# Nanobody contacts on a DUF4242 domain-containing protein

The target is a DUF4242 domain-containing protein from Rhodobacterales.

Target sequence: MKYAVYTKWVWPNGVPSAEEMQARHRAVKSKTKAENILWWQIDENTHQSLIVYPSEDAAIEEMAQRDAMRKETIDETGHKMVEETKGPFLSIMADV

Starting nanobody, numbered sequentially along the chain: EVQLVESGGGLVQAGGSLRLSCVASGIKFHYHAHAWYRQPPGNERDWVATIYFRLTSIADSVKGRFTVSRDNAKNTLYLQMNSLEPEDTATYYCWDPRYNIWGQGTLVTVSS

Co-folded model of the target and the binder:
Amino acid sequence: MKYAVYTKWVWPNGVPSAEEMQARHRAVKSKTKAENILWWQIDENTHQSLIVYPSEDAAIEEMAQRDAMRKETIDETGHKMVEETKGPFLSIMADV
Amino acid sequence: EVQLVESGGGLVQAGGSLRLSCVASGIKFHYHAHAWYRQPPGNERDWVATIYFRLTSIADSVKGRFTVSRDNAKNTLYLQMNSLEPEDTATYYCWDPRYNIWGQGTLVTVSS
Repeated sequence: MKYAVYTKWVWPNGVPSAEEMQARHRAVKSKTKAENILWWQIDENTHQSLIVYPSEDAAIEEMAQRDAMRKETIDETGHKMVEETKGPFLSIMADV
Repeated sequence: EVQLVESGGGLVQAGGSLRLSCVASGIKFHYHAHAWYRQPPGNERDWVATIYFRLTSIADSVKGRFTVSRDNAKNTLYLQMNSLEPEDTATYYCWDPRYNIWGQGTLVTVSS
């Protein structure tokens, strides 16, 4: 069963540009266990993320690596996670 | 003033190798995303490789032959190009998306 991880992030100095976020996506794409990662902007200082994993186990395995990266990047940029929720998907339209 | 300067291009025979360098000044690479692009003669600029933190991604057309790396102490981004083919002939550019800044480019010519 596919697994969702939602996060919300606040950036004291503003959400990075779309170009910068796309470059980050390109770097992550080859290494991630996720089937998809979506980042969207709420306002000048806030973005949200949804990650689609093929299973809860894939999510658990990758989250340890993501936590290490988050610690280093958060120290440099000052951005912080303000929400996190996760659980199995009930349905994904592309799979039906 | 932020500047990116590429070097290491030149003429090389097919099957050969080159390492390109991109030296940044006025900024630090650190954990930020950076990329290599290339522009073949008469064509659009194509993505080649990206590095973000310790993660790298390589375009399918050069996967297994090219690698990207970064030396933060030297503030330098590298592109190692192996098993070069004539189709790899292009001007190679370094890009910093934070400032949307490109280097001047370094020409790589691969002869058959």

All structures and binding effects described here come from computation; none has been measured.

## CDR2 and the neighbouring CDR3 surface

Mutant: F53V + L55M; predicted classification: affinity-neutral. Both residues sit in CDR2. In the starting nanobody, the first current lead, Phe53 lies against the target's Met69 and Glu72, and Leu55 against Ala27, Val28, Lys31 and Met69. Val53 touches Met69 and Thr73, while Met55 keeps only Val28 and Met69. All four side chains are nonpolar, which may be why the exchange costs little. The current lead is unchanged.

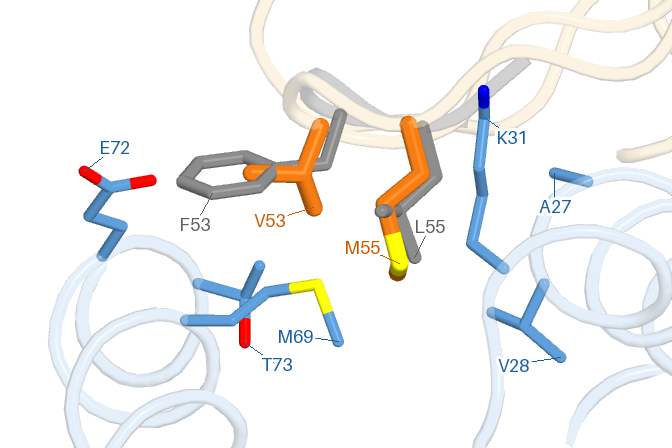
Close-up of F53V and L55M, with old side chains gray, new ones orange and target residues blue, among them Val28, Met69 and Thr73. These views use one predicted model apiece and draw its polar contacts as dashes; the text follows the consensus of the predictions, so the two can differ.

Carrying S57Y + P97W, the binder is predicted to bind worse than the current lead, which is retained. Ser57, in CDR2, uses its side chain to hydrogen-bond the backbone of the target's Arg26 and also touches Ala27. Pro97, in CDR3, rests against Glu19, Glu20 and Ala23. The model places neither new side chain reliably. Both are much larger than the originals, so crowding is a plausible cause, but the two effects cannot be separated.

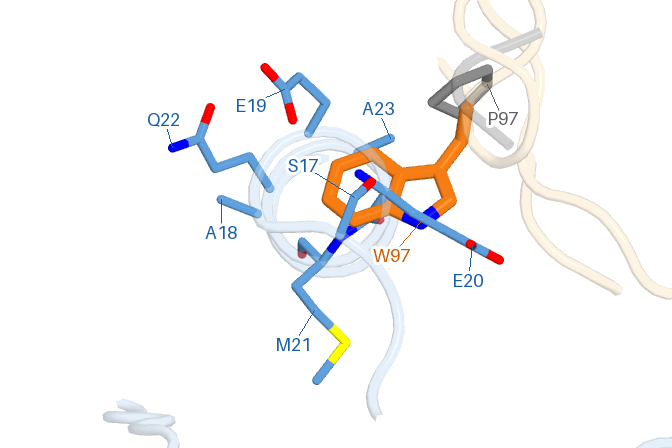
Close-up of P97W, laid onto the earlier design's pose, with target residues including Glu19, Glu20 and Ala23.

Following I51M + Y52G + W95F, the modelled binder–target complex shows impaired binding, and the current lead stays. In CDR2, Ile51 only grazes the target's Ala27, whereas Tyr52 hydrogen-bonds Arg24 and lies against Arg24 and Ala27. Trp95, in CDR3, covers Glu19. The mutant's contacts are not resolved with confidence. Glycine has no side chain to replace the tyrosine's contacts, which probably contributes, though the other replacements may matter too.

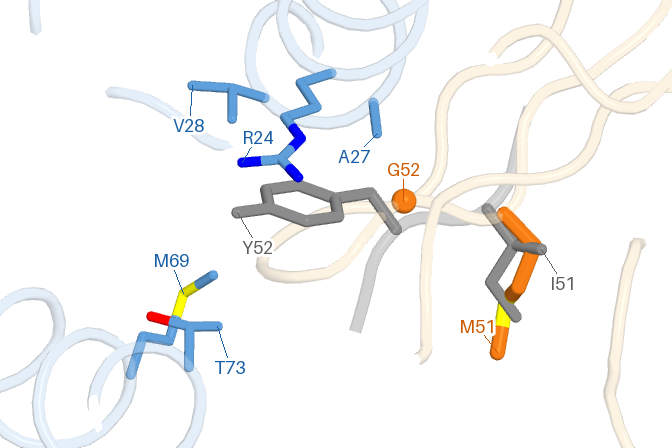
Close-up of Y52G and I51M, laid onto the earlier design's pose, with target residues including Arg24, Ala27 and Val28.

The likely effect of F53G is that predicted binding gets weaker, so the current lead stands. Phe53 contacts the target's Met69 and Glu72 from CDR2. The position of Gly53 is uncertain in the model, but it has no side chain with which to make those contacts. As the only replacement, it carries the predicted loss alone, and the missing nonpolar surface is the probable reason.

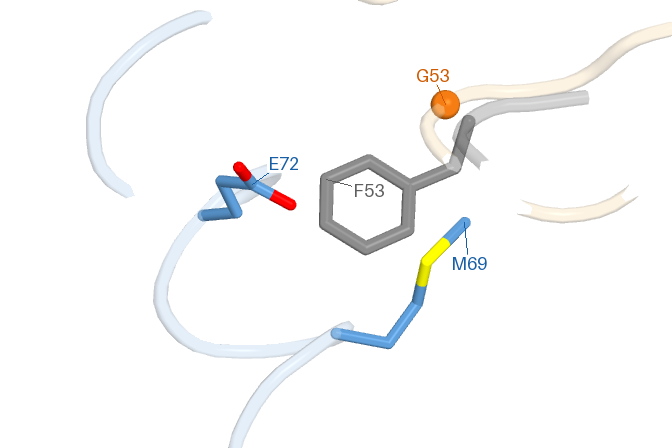
Close-up of F53G, with the target's Met69 and Glu72.

## The CDR3 tip near Ser17 and Glu20

For the R98Q variant, the interface with the target is predicted to bind better, and this mutant becomes the current lead. Arg98, in CDR3, lies against the target's Glu20 without forming a salt bridge. Gln98 keeps that contact, adds Pro16, and hydrogen-bonds both the backbone and the side chain of Ser17. Nearby, the backbones of Ala33 and Pro97 gain hydrogen bonds to Glu20 and Ser17, respectively, and His32 now touches Glu20. Glutamine's neutral, polar side chain appears to suit this loop.

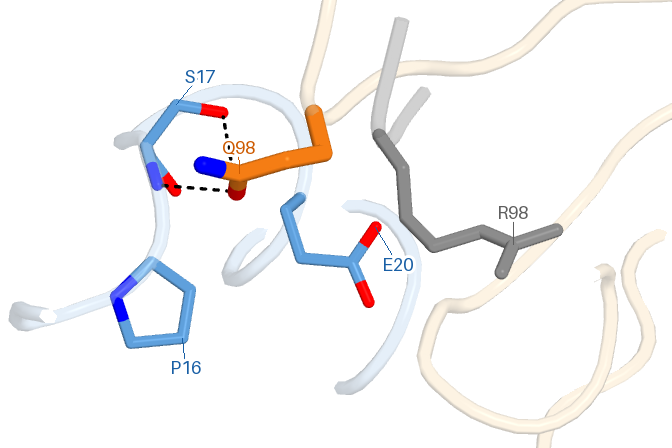
Close-up of R98Q, with the target's Pro16, Ser17 and Glu20.

Variant Y52F + P97S, scored against the target: a predicted loss in affinity, with no change of lead. Phe52 loses the tyrosine's hydrogen bond to the target's Arg24 but still touches that residue and adds Met69. Ser97 hydrogen-bonds Glu20, yet gives up its backbone hydrogen bond to Ser17 and its contacts with Glu19 and Ala23. Gln98 also loses both hydrogen bonds to Ser17. The lost polar contacts probably outweigh the new ones, but neither replacement can be blamed individually.

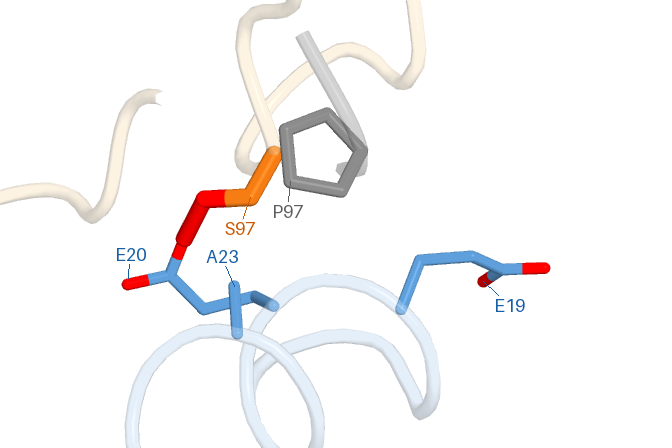
Close-up of P97S, with the target's Glu19, Glu20 and Ala23.

Mutant: Y31E + T50I + L55I + P97R; predicted classification: affinity-reducing, by a large margin. The current lead is kept. Tyr31, in CDR1, touches the target's Glu76; Thr50 touches Ala23; Leu55 covers Ala27, Val28 and Met69; Pro97 borders Glu19, Glu20 and Ala23. None of the replacements has a dependable modelled position. Glu31 would bring a negative charge towards Glu76, a likely source of repulsion, although four simultaneous changes hide the individual contributions.

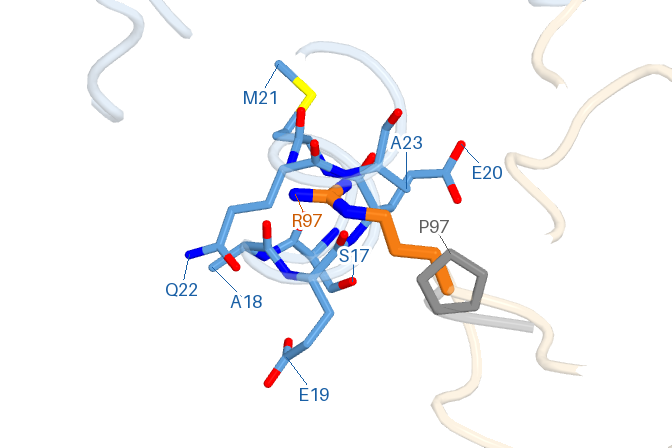
Close-up of P97R, laid onto the earlier design's pose, with target residues including Ser17, Glu19 and Glu20.

## The CDR2 centre and its surroundings

Carrying Y52R + L55G, the binder is predicted to bind far worse than the current lead, which remains in place. Tyr52 hydrogen-bonds the target's Arg24, and Leu55 fills a nonpolar area formed by Ala27, Val28 and Met69. The new arrangement is not modelled with confidence. Arg52 would place like charge near Arg24, and Gly55 would leave the nonpolar area uncovered; either could plausibly contribute.

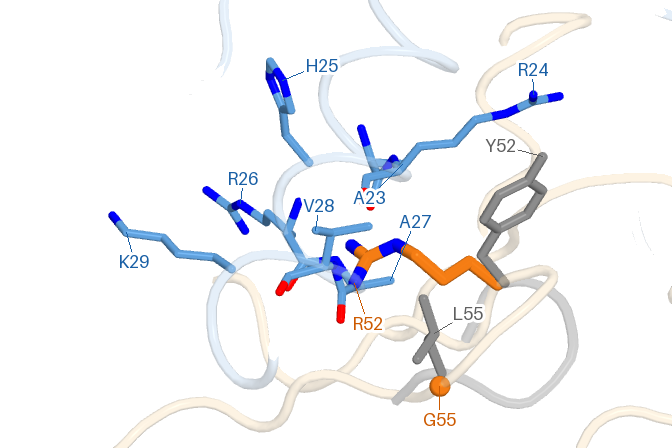
Close-up of Y52R and L55G, laid onto the earlier design's pose, with target residues including Arg24, Ala27 and Val28.

Following H32I + T50Y + P97Y + Q98Y, the modelled binder–target complex shows severely impaired binding, and the lead does not change. The original residues span all three loops: His32 touches the target's Glu20, Thr50 touches Ala23, Pro97 contacts Glu19, Glu20 and Ala23, and Gln98 hydrogen-bonds Ser17. The model gives no trustworthy replacement contacts. Large tyrosines at positions 50 and 97 may crowd the area around Ala23, but the separate effects remain unknown.

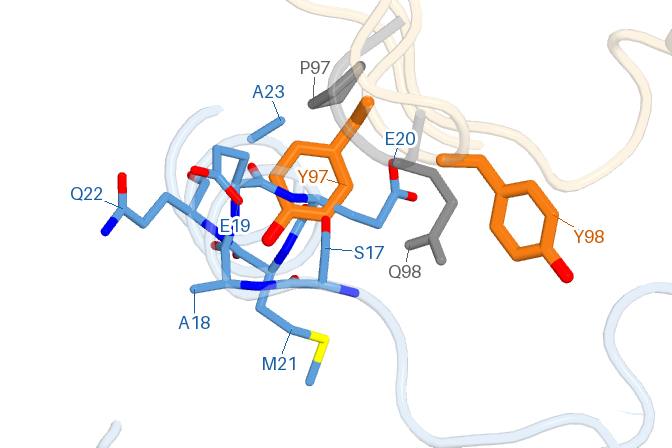
Close-up of P97Y and Q98Y, laid onto the earlier design's pose, with target residues including Ser17, Glu20 and Ala23.

The likely effect of T50D + R54F + S57G + Q98N is that predicted binding gets much weaker, leaving the current lead untouched. Asp50 gains a salt bridge with the target's Arg26. Against this, Phe54 loses arginine's salt bridge with Glu72, Gly57 loses serine's hydrogen bond to the Arg26 backbone, and Asn98 keeps Glu20 but loses Pro16 and both hydrogen bonds to Ser17. One new charge pair probably cannot offset so many lost polar contacts.

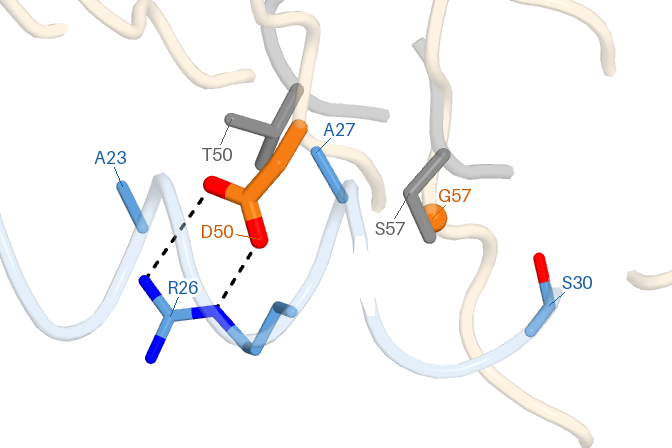
Close-up of T50D and S57G, with the target's Ala23, Arg26, Ala27 and Ser30.

For the F53R + S57A variant, the interface with the target is predicted to bind better, and both replacements enter the current lead. Phe53 now lies against the target's Thr73 and Glu76. Arg53 retains contact with Thr73, hydrogen-bonds it, and forms a salt bridge with Glu76. Ala57 gives up serine's hydrogen bond to the Arg26 backbone and has only marginal contact there. The new charge pair may compensate, although the pair of replacements is not separated.

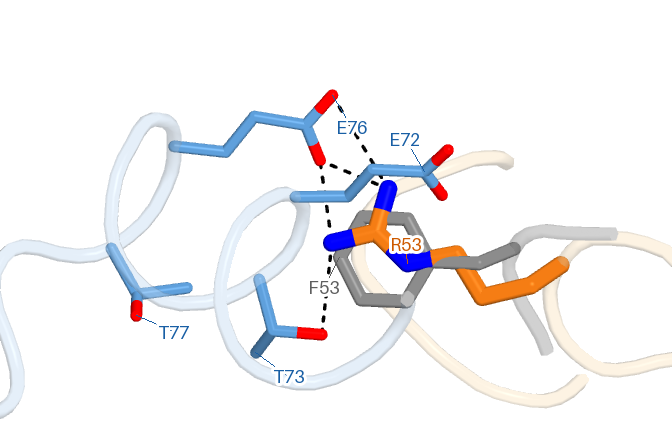
Close-up of F53R, with the target's Glu72, Thr73, Glu76 and Thr77.

## CDR1 and the Glu72–Thr77 helix

Variant Y31D + A57V, scored against the target: a large predicted loss in affinity; the lead is retained. Tyr31 touches the target's Glu76 from CDR1, while Ala57 makes little contact with Arg26 and Ala27. The mutant's contacts cannot be read reliably. Asp31 probably faces repulsion from Glu76, as both are negatively charged, but a contribution from Val57 cannot be excluded.

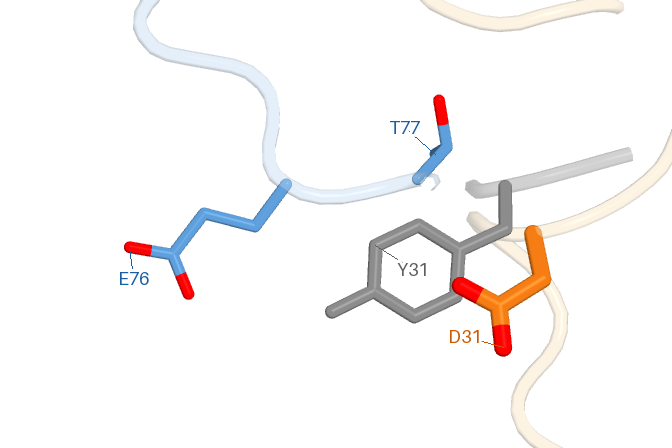
Close-up of Y31D, with the target's Glu76 and Thr77.

Mutant: Y31L + Y52W + N100K; predicted classification: affinity-enhancing. All three replacements join the current lead. Leu31 maintains contact with the target's Glu76. Trp52 loses tyrosine's hydrogen bond to Arg24 but still covers that residue and reaches Val28 and Met69. In CDR3, Asn100 has no steady target contact, whereas Lys100 forms a salt bridge with Glu19. The added nonpolar contact and opposite charges plausibly help, in unknown proportions.

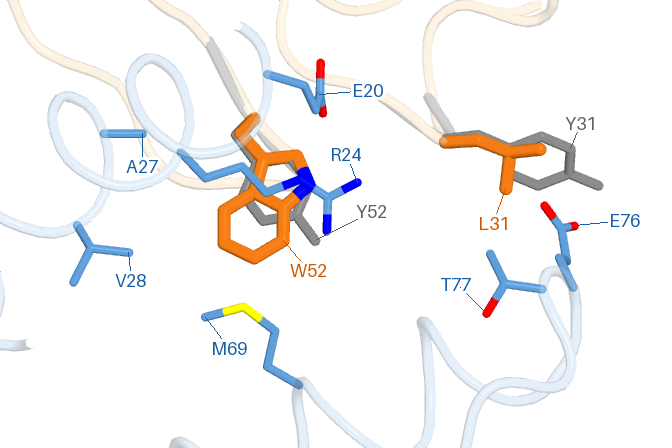
Close-up of Y52W and Y31L, with target residues including Arg24, Val28, Met69 and Glu76.

Carrying H30R + L31A + H32Y + R53L, the binder is predicted to bind better than the current lead and replaces it. His30 makes slight contact with the target's Glu76; Arg30 forms a salt bridge with Asp75, and its side chain hydrogen-bonds the Glu72 backbone. Ala31 touches Thr73 and Glu76, with a backbone hydrogen bond to Glu76. Tyr32 keeps Glu20 and adds Thr77. Leu53 trades arginine's salt bridge with Glu72 for contacts with Met69 and Thr73. Arg30's new charge pair may offset that loss, but the gain belongs to the set.

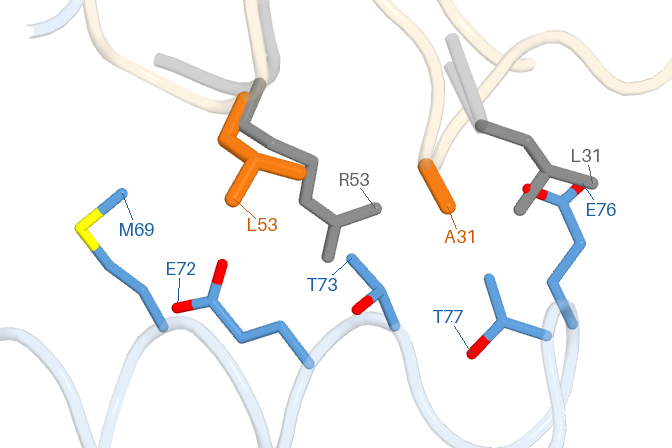
Close-up of L31A and R53L, with the target's Met69, Glu72, Thr73, Glu76 and Thr77.

Following A31I + Y32R + T50S + W52Y, the modelled binder–target complex shows severely impaired binding, and the current lead holds. Ile31 loses the backbone hydrogen bond to the target's Glu76. Arg32 touches Glu20 but not Thr77, Ser50 has weaker contact with Ala23, and Tyr52 exchanges Val28 for a hydrogen bond to Arg24. Arg30 also switches its salt bridge from Asp75 to Glu76. These shifts fit a loss, but do not clearly explain its size.

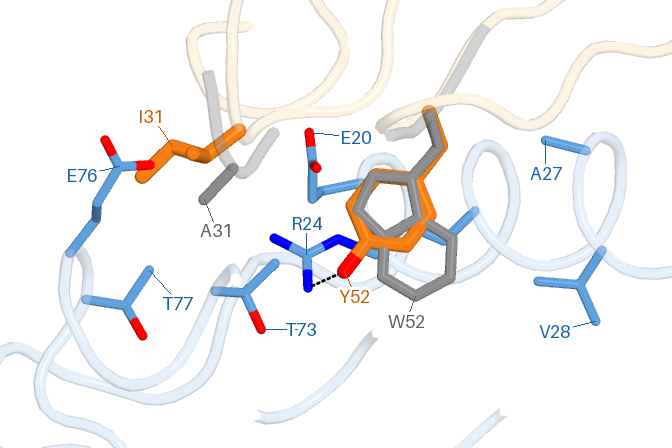
Close-up of A31I and W52Y, with target residues including Arg24, Val28, Thr73 and Glu76.

The likely effect of A31G + W52Y + L53I is that predicted binding gets weaker, and the lead stays as it is. Gly31 makes a backbone hydrogen bond to the target's Arg24 instead of Glu76. Tyr52 hydrogen-bonds Arg24 but loses Val28, while Ile53 keeps Met69 and Thr73 and adds Glu72. Arg30 loses its salt bridge with Asp75 and its hydrogen bond to the Glu72 backbone. Losing that charge pair is a probable factor, not an isolated cause.

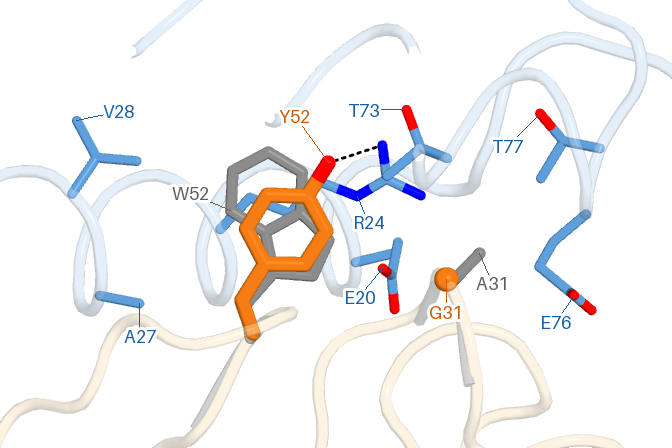
Close-up of A31G and W52Y, with target residues including Arg24, Val28, Thr73 and Glu76.

For the A31F + Y32H + R54G variant, the interface with the target is predicted to bind worse, so the lead is unchanged. Phe31 touches the target's Glu76 and Thr77 but loses the backbone hydrogen bond to Glu76. His32 keeps Glu20 and loses Thr77. Gly54 cannot form arginine's salt bridge with Glu72, a likely contributor to the predicted loss, though the three replacements remain entangled.

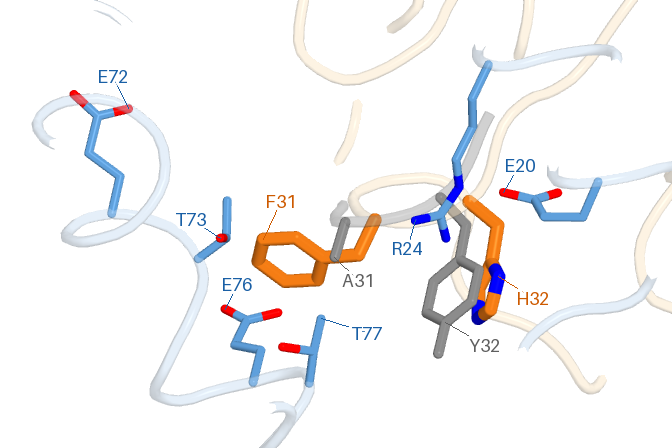
Close-up of A31F and Y32H, with target residues including Glu20, Glu72, Glu76 and Thr77.

Variant Y32F, scored against the target: no predicted change in affinity, and the current lead remains. Tyr32 and Phe32 both rest against the target's Glu20 and Thr77. The two side chains differ only by a hydroxyl group, which forms no recorded hydrogen bond in the lead; the shared aromatic ring probably accounts for the similar result.

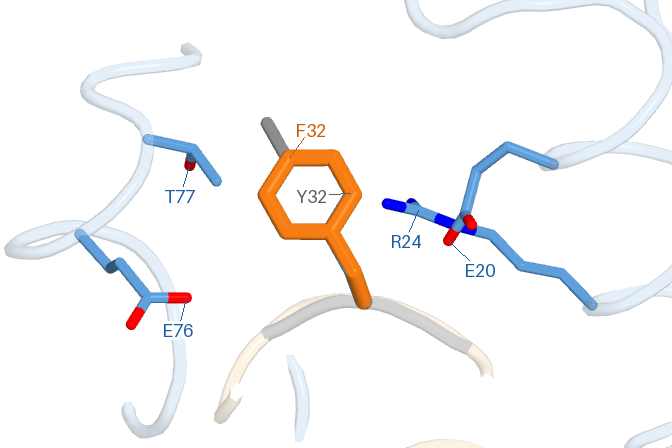
Close-up of Y32F, with the target's Glu20, Arg24, Glu76 and Thr77.

## The best predicted complex

The best design is the H30R + L31A + H32Y + R53L mutant, which also carries Y52W, S57A, R98Q and N100K from earlier leads. It is predicted to bind far better than the starting nanobody.

Best design: EVQLVESGGGLVQAGGSLRLSCVASGIKFRAYAHAWYRQPPGNERDWVATIWLRLTAIADSVKGRFTVSRDNAKNTLYLQMNSLEPEDTATYYCWDPQYKIWGQGTLVTVSS

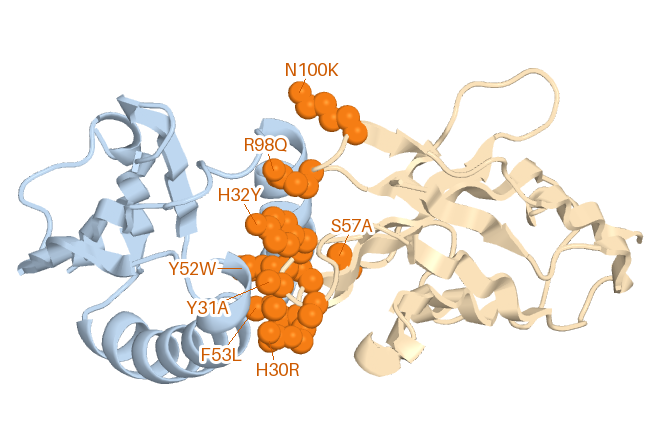
The whole final complex, with the target pale blue, the binder pale orange, and side chains that differ from the start shown as orange spheres.

## What this target wants from a binder

The predictions favor a binder that matches the target's acidic residues with positive charge: Arg30 for Asp75, Arg54 for Glu72 and Lys100 for Glu19. These pairings are supported only by combined replacements. Acidic side chains at position 31, near Glu76, are best avoided; both examples occur in sets with large predicted losses. Ala31 belongs to the best design, but its own contribution is not isolated.

CDR2 needs nonpolar cover over Ala27, Val28 and Met69. Leu55 and Trp52 provide it in the best design. Position 53 accepts leucine or arginine in improved sets, while glycine alone weakens predicted binding. Small residues suit positions 50 and 57, where every bulkier replacement falls in a losing set, yet Ser50 and Gly57 do too, so small size alone is not enough.

At position 98, glutamine has the clearest support, because R98Q is tested alone and brings hydrogen bonds to Ser17. Pro97 is worth keeping: every replacement tried there accompanies a predicted loss, never in isolation. At position 32, an aromatic ring against Glu20 and Thr77 is favored, and tyrosine's hydroxyl appears dispensable.